Antibody side chains at the surface of the toxin RelE

The target was RelE, the mRNA-degrading endonuclease of a RelBE toxin-antitoxin system from Bacillota.

Target sequence: MSYKIVLEKPAVKFLQKQPQAQRERLLRAIQGLPDNGDIKPMSGHSNLFRLRVGSYRVIYTIEGILLIVRVLTIGNRGDVYK

Starting antibody Fv, with heavy (HC) and light (LC) chains each numbered sequentially: VH: QVQLTESGPGLVAPSQSLSITCTVSGFSLTDNEVHWVRQPPGKGLEWLVVIKESGSTNYNSALKSRLSISKDNSKSQVFLKMNSLQTDDTAMYYCARGDPMNYWGQGTTLTVSS VL: DIELTQSPATLSVTPGDSVSLSCRASQSVDRELHWYQQKSHESPRLLIKYVFVPLSGIPSRFSGSGSGTDFTLSINSVETEDFGMYFCQQSLGWPHTFGGGTKLEIK

Predicted complex (target, then binder):
Amino acid sequence: MSYKIVLEKPAVKFLQKQPQAQRERLLRAIQGLPDNGDIKPMSGHSNLFRLRVGSYRVIYTIEGILLIVRVLTIGNRGDVYK
Amino acid sequence: QVQLTESGPGLVAPSQSLSITCTVSGFSLTDNEVHWVRQPPGKGLEWLVVIKESGSTNYNSALKSRLSISKDNSKSQVFLKMNSLQTDDTAMYYCARGDPMNYWGQGTTLTVSS
Amino acid sequence: DIELTQSPATLSVTPGDSVSLSCRASQSVDRELHWYQQKSHESPRLLIKYVFVPLSGIPSRFSGSGSGTDFTLSINSVETEDFGMYFCQQSLGWPHTFGGGTKLEIK
């Protein structure tokens, strides 16, 4: 069984604003979730994770029973933690 | 396909040195870290060392004086060296990608015996 | 070093039984706790990372829970292919460490 990846509206909007090369880089990295990537759990949140892609941070949740990766937001380092 | 393959000498005399090579394919060493883990026969797993994509390293402090790790990104190879081998260094030696380690080689057996 | 203590050392079960494997850390590892399976004559296989995230292709009967210092791997309705060794591993501290393992064997 493989994970399904769902992008929430803030993540889609962020990707649309990026240069094509960076958008493709981000999408490739997101497609590797949850198995691959520079990942850390976010402190103080039971189901929130951060994927690092260069200077970008991808914030997502895992619905492990349903096998869903839900990408909530994407931003640059520092911006997504505000 | 992600693949890691260890190759080493098999049998080594005590006090000699070990050199094991991990050859990787399906991913780049410039983007991924590689760990070494060993397992004595019939026993558990012992983490040895990591080399990160940047080339920075962390060593198991109990073995740090005897271990070194290096890599050649262009050849897709990671090298583990261990000095002053003793019989209790006899184990299966694995290389593995990622943290936590999601891809493992099949391992190579090292026997330290006179 | 952060010590991980797994219990029991051996679980003898019949296929179809449900089991829980325990891993206790000597200090908090937050959620940086991972579970590996090792069948006879095979390399370890990562099953679940960060306590509860199954890797792609892991059967749904495997699940993880816990936080801080107490962690559990659960197998609902054990199948014959599940027999082998199970190790927990923490990645918060250096060096990374493994538990001593739990052997899951046929009764």

All structures and effects described here were predicted rather than measured, and real binding may differ.

The first step was LC R31Q. The arginine had hydrogen-bonded to the backbone of target M42, H45 and S46 and rested against S46. The variant was predicted to bind worse. Glutamine still touched S46 but made none of those bonds, which probably explained the loss. The starting antibody remained the working design.

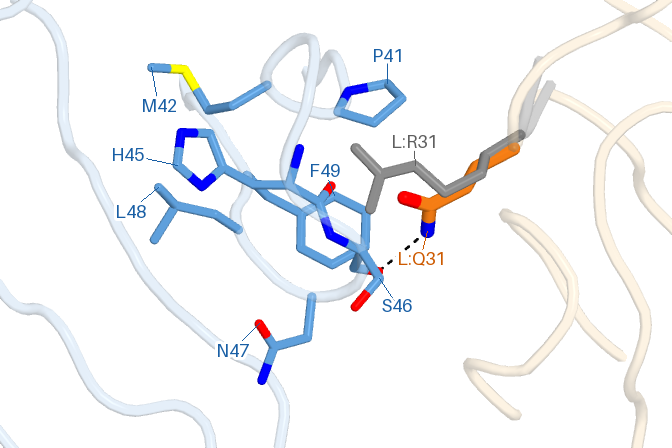
LC R31Q beside target M42, H45 and S46, with the old side chain gray, the new one orange and target residues blue. Here and below, any dashes link polar atoms that lie close in one sampled model; the text follows the consensus of the predictions, so the two can differ.

Next, LC S56N replaced a serine whose backbone and side chain both hydrogen-bonded to target D35. Predicted binding was about the same. Asparagine preserved both bonds, leaned on D35 and reached the backbone of target Y3, but the extra contacts brought no evident benefit, and serine stayed.

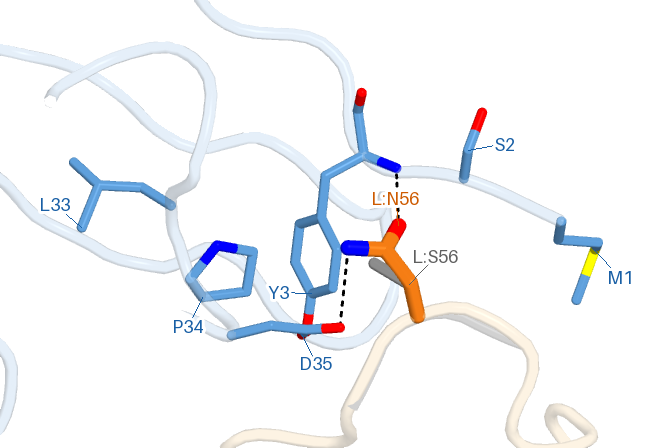
LC S56N near target Y3 and D35.

LC Y50I changed a tyrosine that lay against target P41 and F49 and bonded to the I39 backbone. This version was predicted to bind far worse and had no reliable docked position. A short, branched side chain probably could not cover the surface that the ring had spanned.

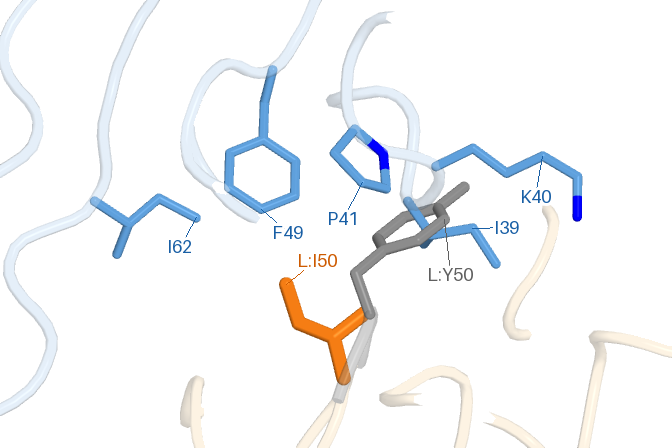
LC Y50I with target I39, P41 and F49.

LC S56A returned to the serine bonded to target D35. Predicted binding was far worse, and the complex could not be modelled confidently. Since asparagine had been tolerated, the position seemed to need a side chain able to donate a hydrogen bond to the aspartate.

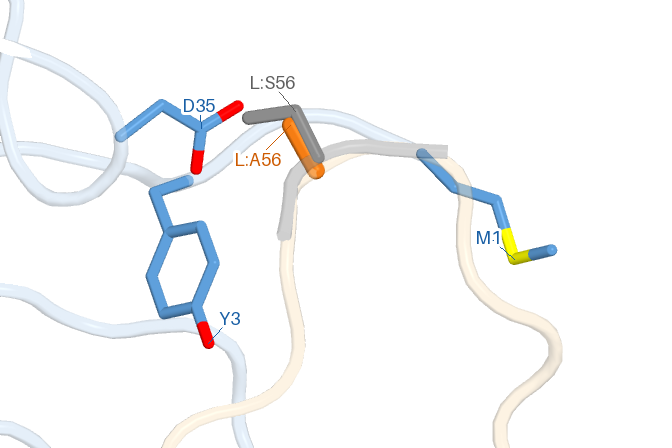
LC S56A beside target M1, Y3 and D35.

LC P54T exchanged a proline whose backbone bonded to target Y3. The variant was predicted to bind about equally well and was not adopted. Threonine kept that bond and added its own to Y3. Elsewhere, HC E53 gained a salt bridge to target R52 but approached the like-charged D38, effects that may have cancelled.

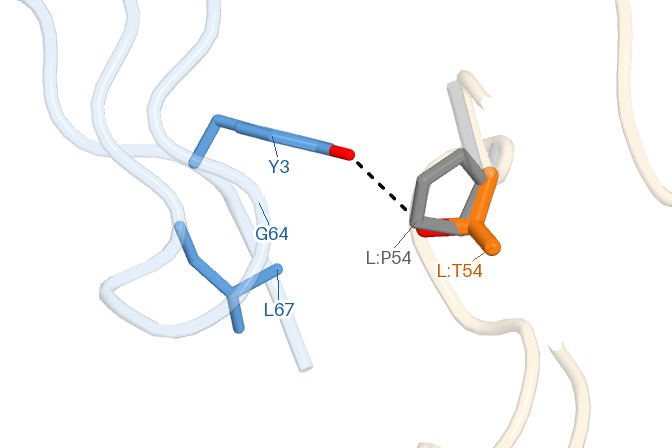
LC P54T with target Y3, G64 and L67.

One step combined LC R31S, E32D, Y50H and S56L. The original residues had engaged, respectively, the target's M42 to S46 loop, K40, the patch around P41, and D35. The combination was predicted to bind far worse, with no dependable placement. Several anchors had changed together, so no single swap could be blamed.

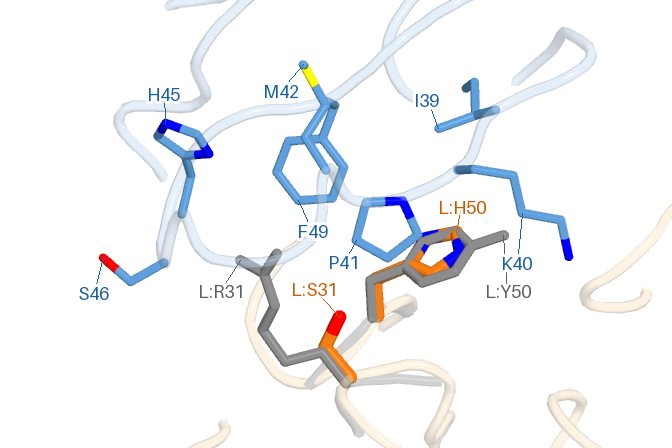
LC Y50H and R31S, laid onto the earlier design's pose, near target P41, S46 and F49.

LC R31H then put a ring in place of the arginine bonded to target M42, H45 and S46. It was predicted to bind far worse, and its position on RelE was uncertain. Histidine, shorter and mostly uncharged, probably could not reproduce arginine's bonds along that loop.

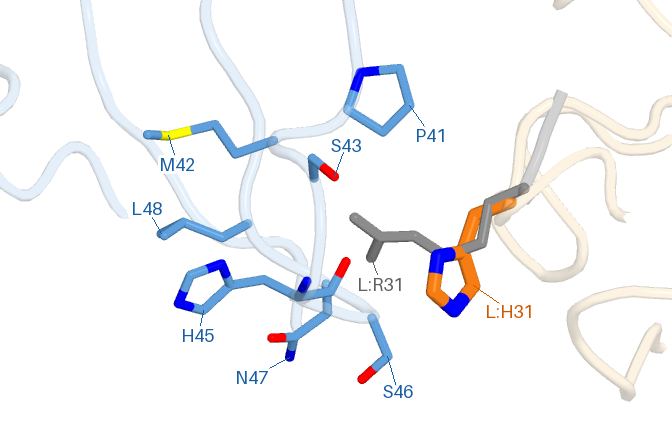
LC R31H facing target M42, H45 and S46.

LC E32Y replaced the glutamate that formed a salt bridge with target K40. The variant was predicted to bind better and became the working design. Tyrosine gave up the charge pair and settled against target P41. Aromatic rings pack well on proline, and this contact may have been worth more than a salt bridge competing with water.

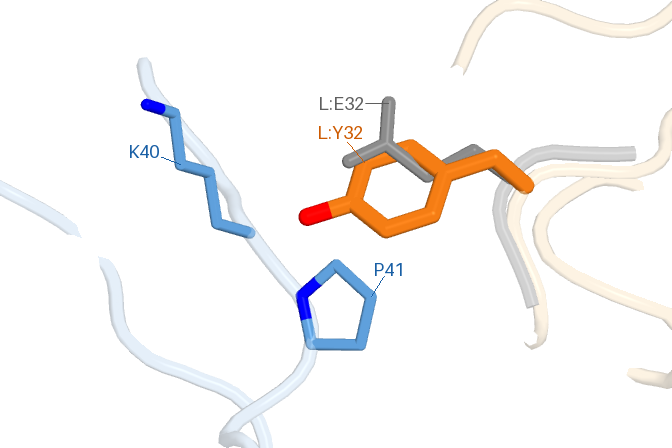
LC E32Y next to target K40 and P41.

HC N102R came together with LC R31T, Y32W and S56G. The asparagine and serine had bonded to target D35, the arginine to M42 and H45, while the tyrosine covered P41. Predicted binding was far worse, and no trustworthy complex emerged. Losing the serine hydroxyl may have contributed, as with alanine earlier, but the effects could not be separated.

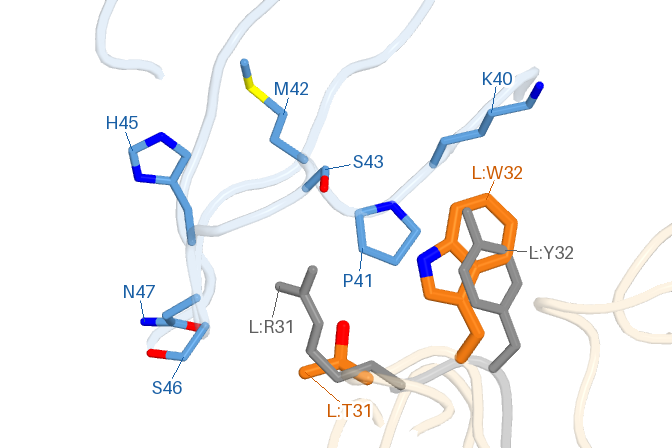
LC R31T and Y32W near target K40, P41 and H45.

LC V53I lengthened a valine nestled among target P34, F49 and I62. It was predicted to bind worse. Isoleucine touched the same residues, and LC Y50 even gained packing against target I39, so the contacts did not explain the decline. The site may simply have been too snug.

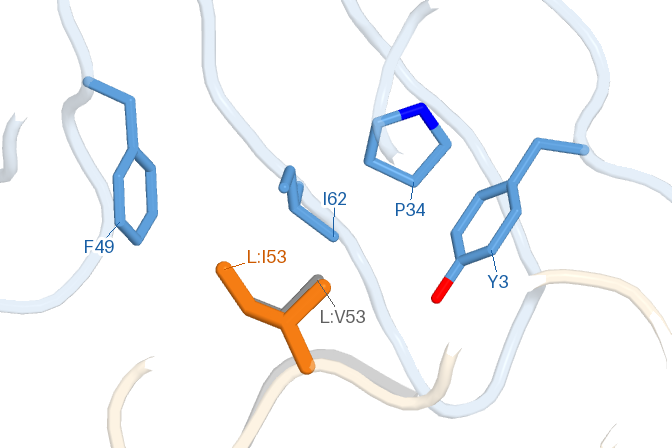
LC V53I among target P34, F49 and I62.

Another step joined HC R97S and Y103T with LC Y50M and P54L. HC R97 had bonded to target N36, which HC Y103 only grazed; LC Y50 had engaged target I39, P41 and F49, and LC P54 target Y3. The design was predicted to bind far worse and could not be placed with confidence. Removing the LC Y50 ring was one plausible cause among several.

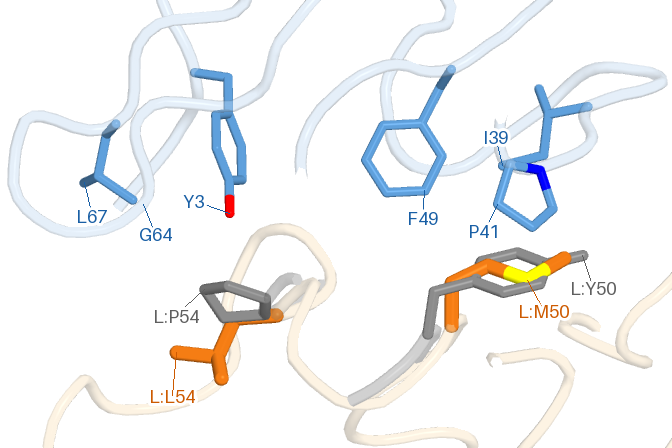
LC Y50M and P54L with target Y3, P41 and F49.

LC R31V again replaced the arginine, which bonded to the backbone of target M42 and H45 and touched S46. Predicted binding was far worse. Valine met only target P41, and its short, nonpolar side chain presumably left the loop without a hydrogen-bonding partner.

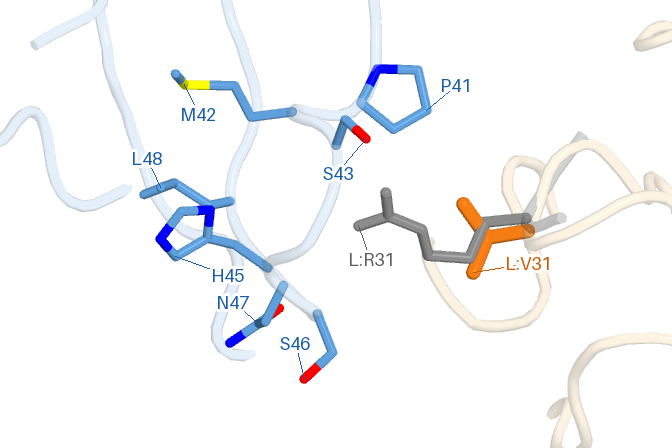
LC R31V beside target P41, M42 and H45.

In the framework, LC K49T changed a lysine bonded to the backbone of target P34 and D35. The variant was predicted to bind far worse, with no well-defined binding mode. Threonine probably lacked the reach and charge that suited lysine to those carbonyls.

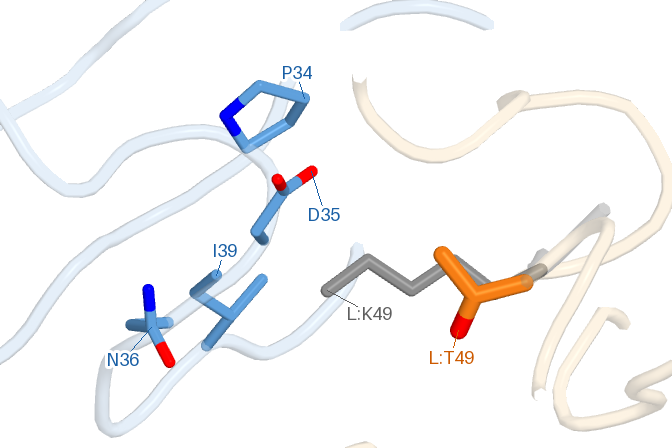
LC K49T near target P34 and D35.

HC R97L exchanged an arginine hydrogen-bonded to target N36. It was predicted to bind worse. Leucine found no lasting contact, and HC N102 lost its bond to the target D35 backbone, suggesting that the arginine had also steadied its own loop.

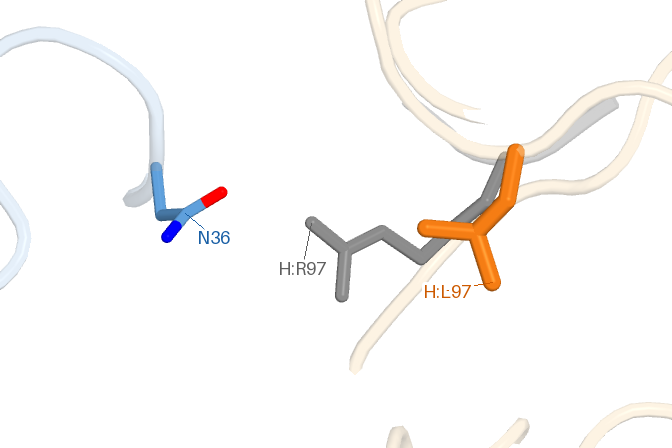
HC R97L beside target N36.

LC Y50F removed the hydroxyl from the tyrosine that bonded to the target I39 backbone and lay against P41 and F49. The variant was predicted to bind better, and the swap joined LC E32Y in the working design. Phenylalanine packed against all three residues, and LC R31 now touched target P41. Read alongside the isoleucine result, this suggested that the nonpolar patch rewarded the ring more than the hydrogen bond.

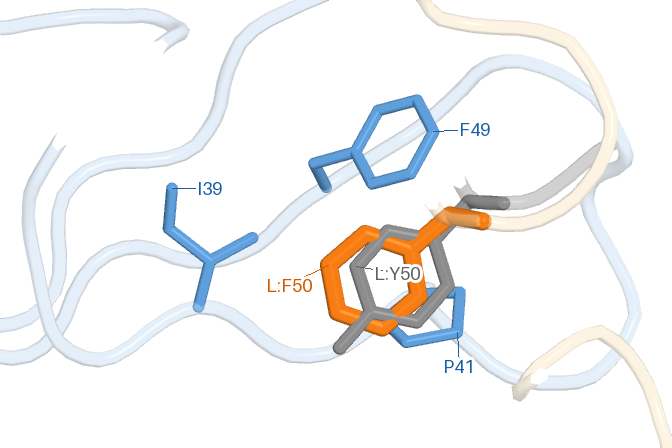
LC Y50F with target I39, P41 and F49.

LC R31Q was then repeated on this background, where arginine touched target P41 and bonded to M42 and H45. Predicted binding was essentially unchanged, and arginine stayed. Glutamine contacted target P41 and S46 and bonded to the S46 backbone, while LC F52 also reached S46. Keeping a bond to the loop may have made glutamine tolerable this time.

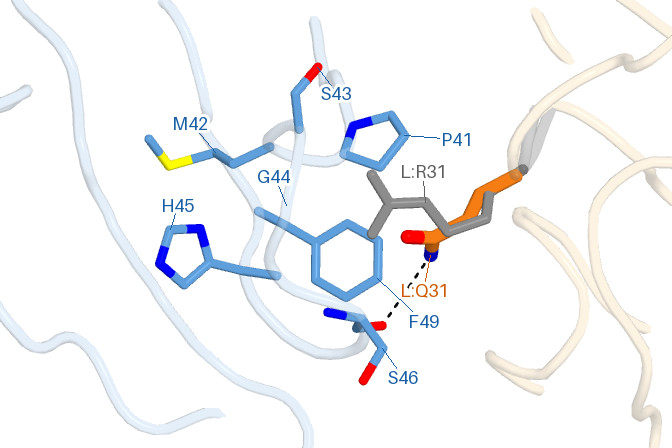
LC R31Q near target P41, H45 and S46.

LC V53F placed a ring where valine had met target P34, F49 and I62. It was predicted to bind far worse. Phenylalanine traded P34 for target N47, while LC R31 lost target P41 and LC F52 lost target F49. The added bulk probably displaced its neighbors, consistent with the milder penalty for isoleucine.

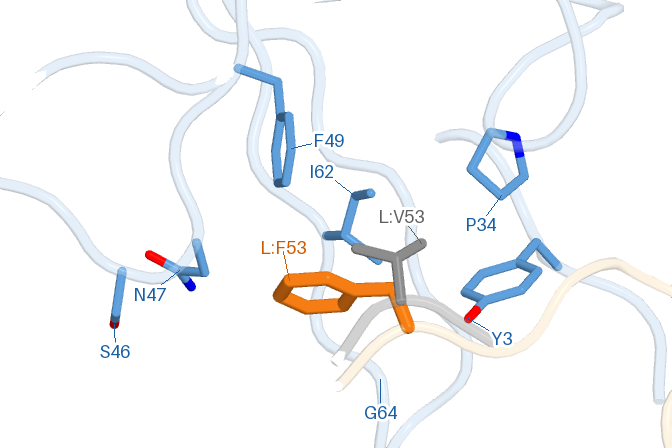
LC V53F among target P34, N47, F49 and I62.

HC G98Q and N102H were combined with LC R31Q and F52W. The glycine had made no steady contact, and the asparagine had bonded to target D35 and N36. The arginine had engaged target P41, M42 and H45, and the phenylalanine target F49. The combination was predicted to bind better and became the working design.

HC Q98 bonded to the target D35 backbone and, along with HC Y103, packed against N36, while HC H102 rested on D35. LC Q31 touched target P41 and bonded to the H45 backbone. LC W52 spread across target N47, F49 and I62 and bonded to the S46 backbone. Broader coverage by both chains probably helped, though no swap could be credited alone.

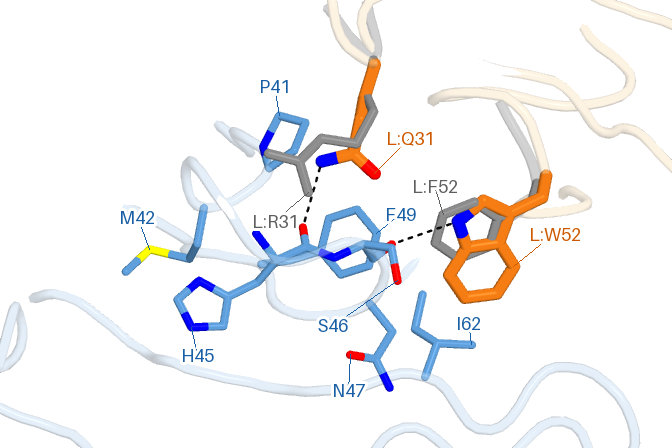
LC R31Q and F52W with target P41, H45, S46, F49 and I62.

This was the best design overall, predicted to bind far better than the start, with a confidently modelled interface. It carried HC G98Q and N102H and LC R31Q, E32Y, Y50F and F52W.

Final sequence: VH: QVQLTESGPGLVAPSQSLSITCTVSGFSLTDNEVHWVRQPPGKGLEWLVVIKESGSTNYNSALKSRLSISKDNSKSQVFLKMNSLQTDDTAMYYCARQDPMHYWGQGTTLTVSS VL: DIELTQSPATLSVTPGDSVSLSCRASQSVDQYLHWYQQKSHESPRLLIKFVWVPLSGIPSRFSGSGSGTDFTLSINSVETEDFGMYFCQQSLGWPHTFGGGTKLEIK

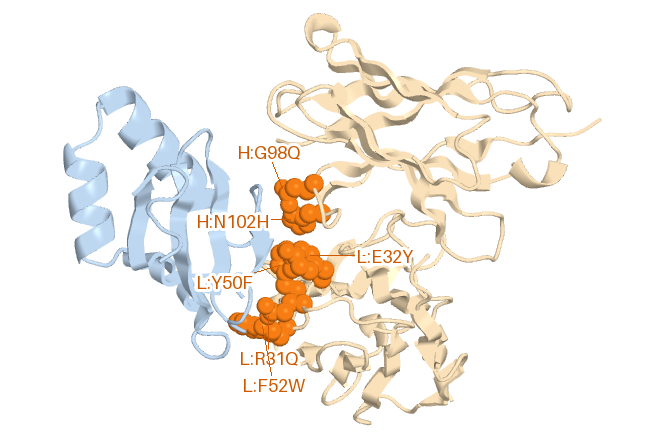
The final complex, with RelE pale blue, the antibody pale orange and side chains that differ from the start as orange spheres.

The predictions favored aromatic rings at LC 32, 50 and 52 over the target surface formed by I39, P41, F49 and I62, with a small valine at LC 53. Around target P34, D35 and N36, they favored hydrogen-bond donors: lysine at LC 49, serine or asparagine at LC 56, and arginine at HC 97. LC 31 called for a long donor that reached the target's backbone, either arginine or, in suitable surroundings, glutamine. Support for HC Q98, HC H102 and LC W52 came only as a group. The changes to avoid were added bulk at LC 53, loss of the ring at LC 50, and short or nonpolar substitutes that left the polar anchors unmade.